# Editing a nanobody against TonB

The starting design is a nanobody modelled against the energy transducer TonB from an unclassified Rhodoferax.

Target sequence: MSAKGTTLPSSQADYLSNPPPPYPPLSLRLNEQGKVVVRVLIGKDGLALDGNIAQSSGFDRLDRAALKAVMAWRYVPGTVDGQARDMWFDVPVHFKPPR

Starting nanobody: QVQLQESGGGLVQPGGSLRLSCAASGFTVNDYNMRWYRQAPGEEREFVAFIRKGIDITNYADSVKGRFTISRDNGKNTLYLQMNSLKPEDTAVYFCVAILSGSTYSWGQGTQVTVSS

Numbering runs sequentially along each chain, without an antibody scheme. All structures and outcomes here are computed predictions, and none comes from an experiment.

The nanobody lies across a TonB strand and helix. In CDR1, Asn33 hydrogen-bonds to the strand's Asp50 and Leu49 backbone, while Arg35 reaches target Asp45, Ala48 and Leu49. In CDR2, Phe50, Arg52 and Ile57 rest against the helix, which carries Leu67, Lys68 and Met71. CDR3 meets target Leu49 and Asp86, and the framework touches target Leu47 and Arg74.

Each step is compared with the baseline, the best design up to that point.

## Step 1: R52L

Q: What happens when arginine in CDR2 becomes leucine?

A: Predicted binding is stronger. Arg52 hydrogen-bonds to the target's Gly51 backbone and leans on Leu67. Leu52 gives up that bond but packs against target Asp50, Leu67 and Met71, which suggests that nonpolar contact suits this spot. R52L enters the baseline.

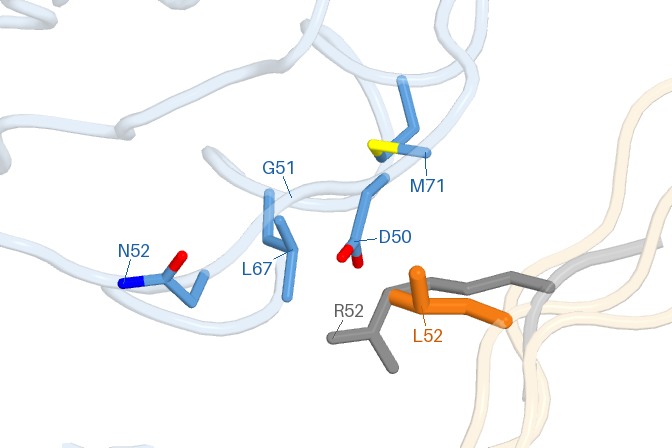
R52L near target Asp50, Gly51, Leu67 and Met71, with the old side chain gray, the new one orange and target residues blue. These views use one predicted model apiece and draw its polar contacts as dashes; the discussion ignores those that don't recur across predictions.

## Step 2: R35M and S103K

Q: How does the design fare with methionine at 35 in CDR1 and lysine at 103 in CDR3?

A: The result is a large predicted loss. Arg35's hydrogen bond to the target's Ala48 backbone disappears, and Met35 only grazes Leu49. Ser103 brushes target Asp86, while Lys103 finds no lasting partner despite its positive charge. Either edit could be responsible, and neither is kept.

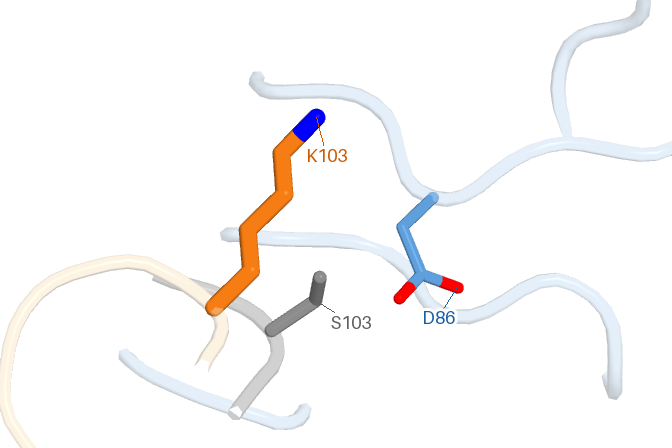
S103K beside target Asp86.

## Step 3: R35Y and I55E

Q: What about tyrosine at 35, together with glutamate at 55 in CDR2?

A: Predicted binding is far weaker. The edits remove Arg35's bond to target Ala48 and put a charge where Ile55 skims target Arg64 and Leu67. The variant cannot be placed reliably, so its contacts are unknown. The baseline stays.

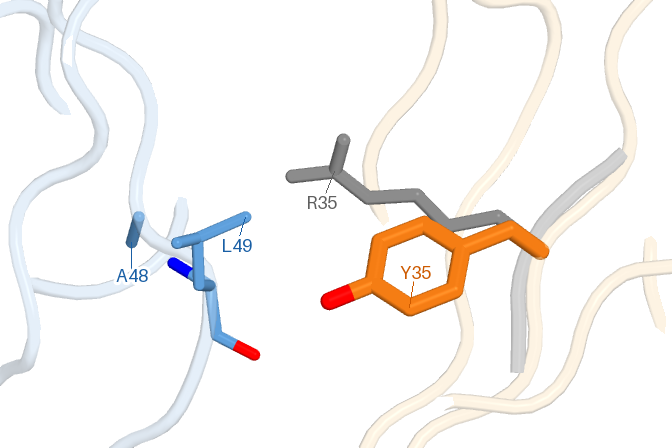
R35Y near target Ala48 and Leu49, with the variant laid onto the earlier design's pose.

## Step 4: R35T

Q: What does threonine at 35 do on its own?

A: It brings a large predicted loss and leaves the binding position uncertain. This edit isolates Arg35. Threonine can donate a hydrogen bond, but it is probably too short to reach the target's Ala48 backbone as arginine does. Arg35 remains.

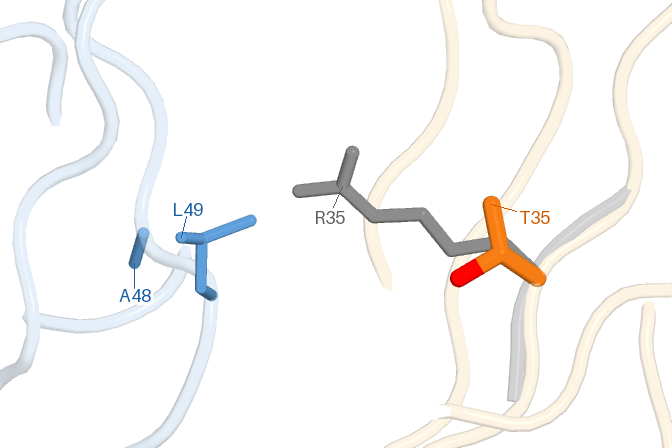
R35T near target Ala48 and Leu49, superimposed on the earlier design's pose.

## Step 5: K53E and N59D

Q: How does CDR2 respond to two acidic side chains?

A: Predicted binding becomes much weaker, with no dependable placement. In the baseline, Lys53 forms a salt bridge with target Asp50, and Asn59 rests on target Ala72. Glutamate might repel Asp50, but the edits are not tested separately. Both are dropped.

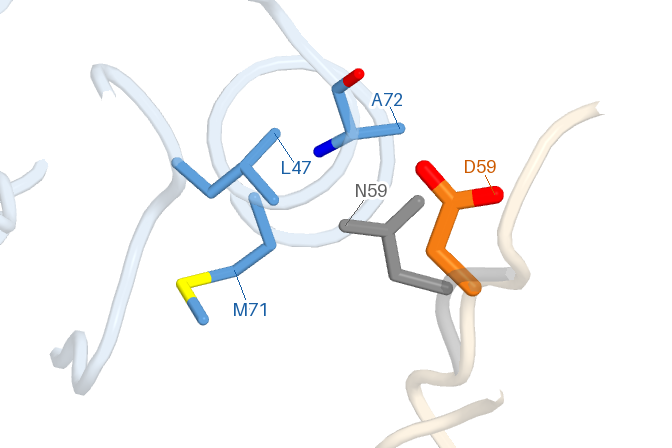
N59D near target Leu47, Met71 and Ala72, overlaid on the earlier design's pose.

## Step 6: R35G and D56R

Q: What if position 35 becomes glycine while 56 in CDR2 becomes arginine?

A: A large predicted loss follows. Glycine has no side chain to bond with target Ala48, and the new arginine replaces an aspartate that lightly touches target Arg64. Like charges could repel there, but the modelled arrangement is too uncertain to tell. The baseline holds.

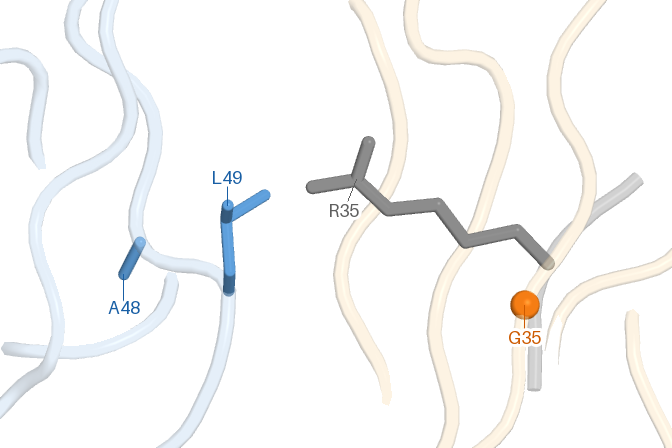
R35G beside target Ala48 and Leu49.

## Step 7: N33V and D56W

Q: What comes of valine at 33 in CDR1 and tryptophan at 56?

A: Predicted binding is far weaker. Val33 packs against target Asp50 and Met71 but cannot make Asn33's hydrogen bonds to Asp50 and the Leu49 backbone. Trp56 loses Asp56's faint touch on target Arg64. The nanobody shifts, with Arg35 gaining contact with target Leu49 and Ile57 leaving target Leu67. The lost polar bonds may matter, though neither edit is isolated. Both are discarded.

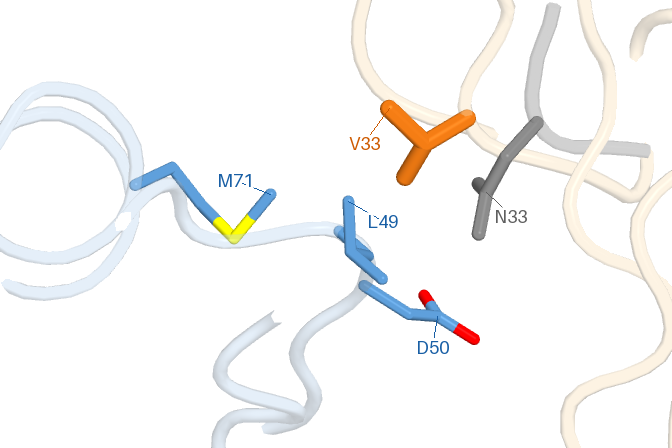
N33V among target Leu49, Asp50 and Met71.

## Step 8: F50D and L52V

Q: What is the effect of aspartate at 50 and valine at 52, both in CDR2?

A: The predicted loss is large, and no trustworthy complex emerges. Phe50 covers target Leu49 and Met71, and Leu52 adjoins it on Leu67 and Met71. Adding a charge and shortening a side chain plausibly spoils this greasy patch, though each edit's share is unknown. Neither is carried forward.

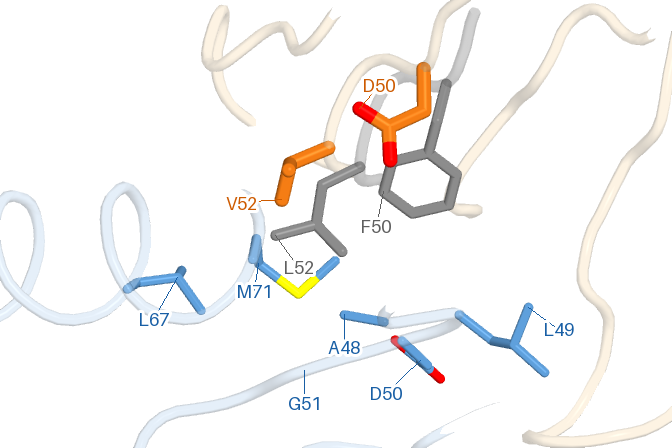
F50D and L52V near target Leu49, Asp50, Leu67 and Met71.

## Step 9: L52R and I57A

Q: How does arginine at 52 perform alongside alanine at 57?

A: Predicted binding is weaker. Arg52 hydrogen-bonds to target Asn52 and the Gly51 backbone and still touches Leu67, but lacks leucine's packing on Asp50 and Met71. Ala57 keeps target Lys68 and Met71 and loses Leu67, which the binder's Ile55 now contacts. Step 1 already favors leucine at 52, so alanine's own effect is unclear. The baseline is unchanged.

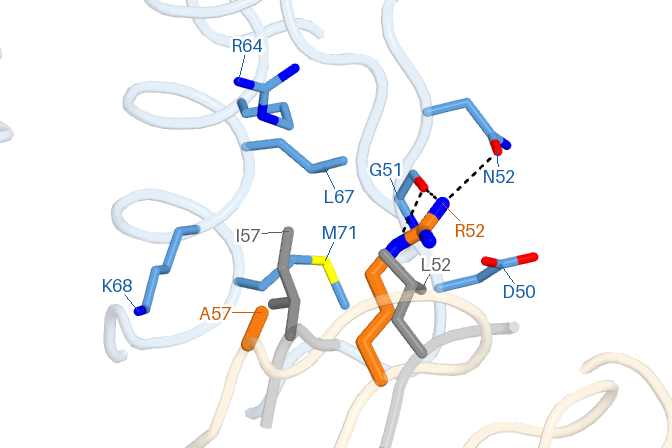
L52R and I57A near target Gly51, Asn52, Leu67, Lys68 and Met71.

## Step 10: N33S and K53R

Q: What happens with serine at 33 and arginine at 53?

A: The pair gives a predicted gain. Ser33 keeps the hydrogen bond and packing with target Asp50, though not the bond to Leu49. Arg53 retains lysine's salt bridge to Asp50, packs against it and adds a hydrogen bond to target Asn52. Elsewhere, Arg35 settles on target Leu49, Leu52 meets Gly51, and Tyr105 bonds to Asp86. A closer fit around Asp50 may explain the gain, but neither edit can claim it alone. Both join the baseline.

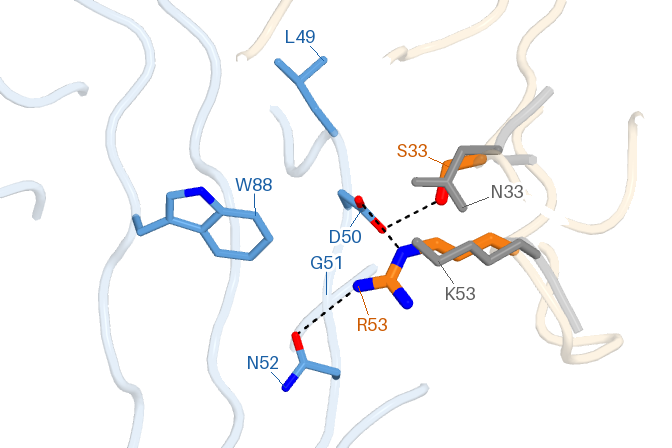
N33S and K53R around target Leu49, Asp50 and Asn52.

## Step 11: R35P

Q: What does proline do at 35?

A: It weakens predicted binding. Pro35 makes no stable target contact, giving up Arg35's bond to the Ala48 backbone and its packing on Leu49. New contacts, from Ile57 to target Met71 and from Asp62 to target Arg74, apparently fail to compensate. Arg35 stays.

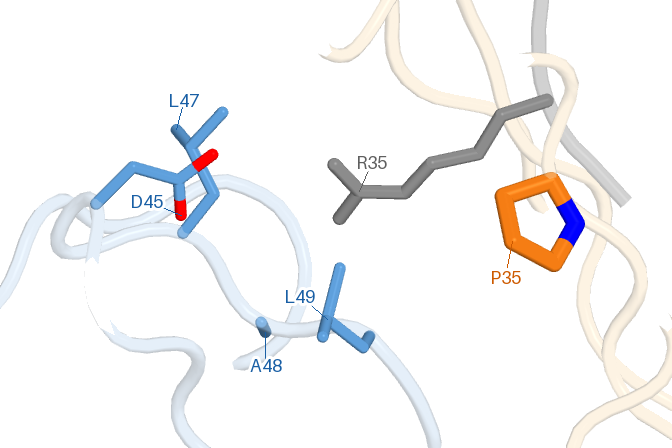
R35P near target Asp45, Leu47, Ala48 and Leu49.

## Step 12: I55L

Q: Does it matter whether position 55 is isoleucine or leucine?

A: Predicted binding is essentially unchanged. Both side chains only skim target Arg64 and Leu67. Arg35 gains a salt bridge to target Asp45 and Ile57 packs on target Met71, without a clear effect on the outcome. The baseline keeps Ile55.

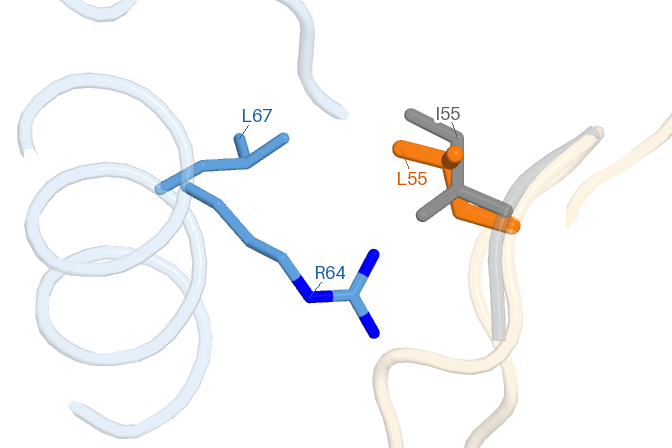
I55L beside target Arg64 and Leu67.

## Step 13: T28I and V29I

Q: What follows from placing isoleucine at both 28 and 29 in CDR1?

A: There is no clear predicted gain or loss. Neither position holds a contact with TonB before or after, so the extra nonpolar bulk probably has nothing to engage. These edits are left out.

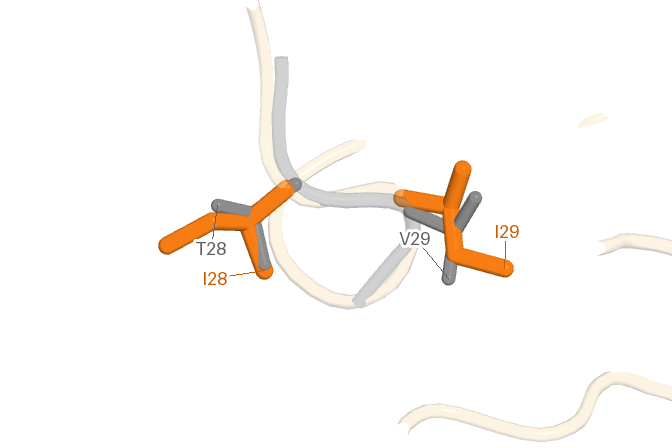
T28I and V29I, with no target residue close enough to be drawn.

## Step 14: L52I and Y105N

Q: How do isoleucine at 52 and asparagine at 105 in CDR3 compare with the baseline?

A: They produce a predicted loss. Ile52 keeps target Leu67 and Met71 but loses Asp50 and Gly51, and Arg53 stops packing on Asp50. Asn105 loses Tyr105's hydrogen bond and packing with target Asp86. Altered branching at 52 or shorter reach at 105 could each contribute. Neither edit is retained.

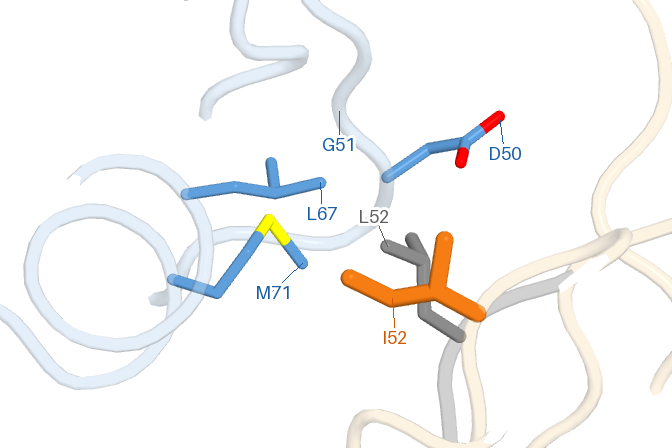
L52I among target Asp50, Gly51, Leu67 and Met71.

## Step 15: I55L and G102P

Q: What happens when leucine at 55 is combined with proline at 102 in CDR3?

A: Predicted binding strengthens. Leu55 still only brushes target Arg64 and Leu67, and the added Arg35 and Ile57 contacts of step 12 return. Where Gly102 has no steady partner, Pro102 packs against target Leu41, and the backbone of Ser103 now bonds to target Asp86. Since I55L alone changes little, proline is the likely source of the gain, perhaps also by stiffening the loop. Both edits enter the baseline.

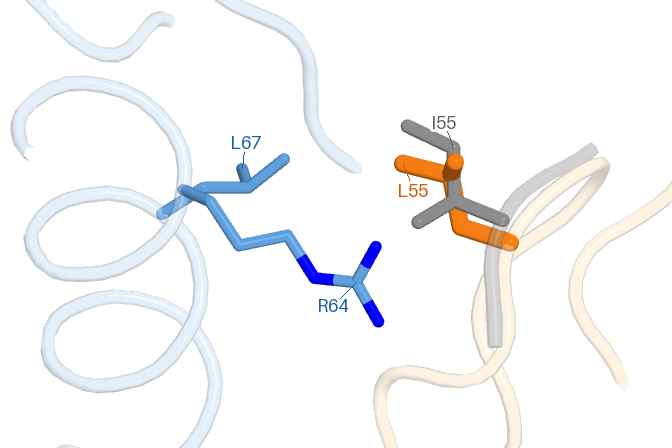
I55L next to target Arg64 and Leu67.

## Step 16: S33G and R35K

Q: What is the result of glycine at 33 with lysine at 35?

A: Predicted binding is much weaker. Gly33 loses serine's hold on target Asp50 and merely grazes Leu49. Lys35 stays positive but only brushes target Asp45, Leu47, Ala48 and Leu49, without arginine's salt bridge or backbone bond. Leu52 also loses target Gly51. Charge alone seems insufficient for the contacts at 35, although the loss cannot be divided between the edits. The baseline stands.

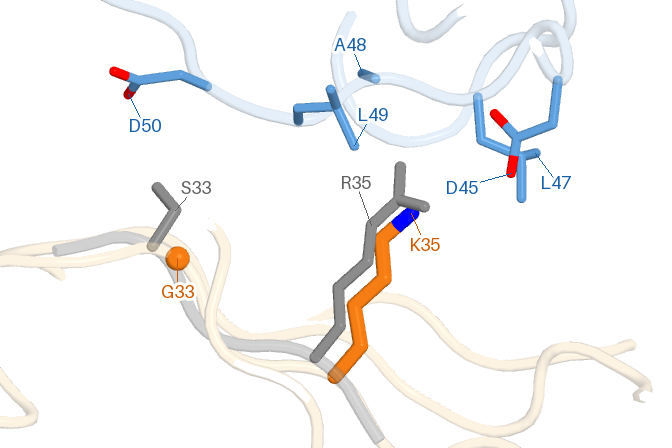
S33G and R35K along target Asp45, Leu47, Ala48, Leu49 and Asp50.

## The resulting design

The best design overall comes from step 15 and carries N33S, R52L, K53R, I55L and G102P. Its predicted binding is far stronger than the starting design's, and its interface is modelled with confidence.

Final nanobody: QVQLQESGGGLVQPGGSLRLSCAASGFTVNDYSMRWYRQAPGEEREFVAFILRGLDITNYADSVKGRFTISRDNGKNTLYLQMNSLKPEDTAVYFCVAILSPSTYSWGQGTQVTVSS

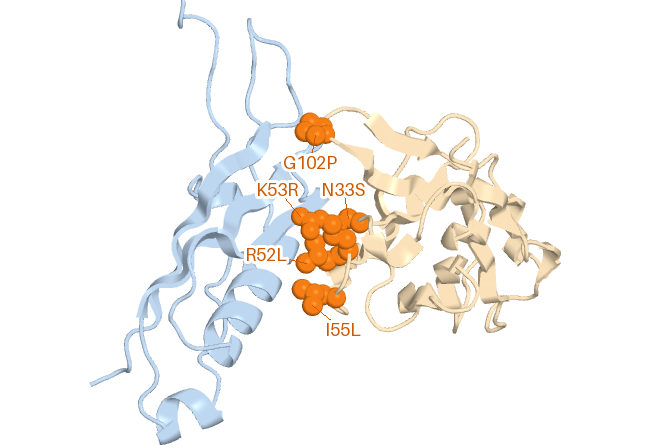
The final complex, with TonB pale blue, the nanobody pale orange and side chains that differ from the start as orange spheres.

## What TonB wants from a binder

The predictions favor arginine at binder position 35, where it spans target Asp45, the Ala48 backbone and Leu49. Every variant replacing it shows a predicted loss, including both single edits. Around target Asp50, they favor a small hydrogen-bond donor at 33 paired with a positive side chain at 53, here serine and arginine.

Target Leu49, Leu67 and Met71 appear to want nonpolar cover, supplied by Phe50, Leu52 and Ile57, with framework Phe47 on neighbouring Leu47. In CDR3, the favored design sets Pro102 against target Leu41, Ile99 against Leu49, and Tyr105 against both Leu49 and Asp86.

The predictions argue against replacing Arg35 or putting arginine back at 52. Less certainly, because the evidence comes from paired edits, they discourage acidic side chains at 50, 53 or 59, losing the hydrogen bond at 33, and shrinking 52, 57 or 105. Conservative nonpolar edits at 28, 29 and 55 make little predicted difference.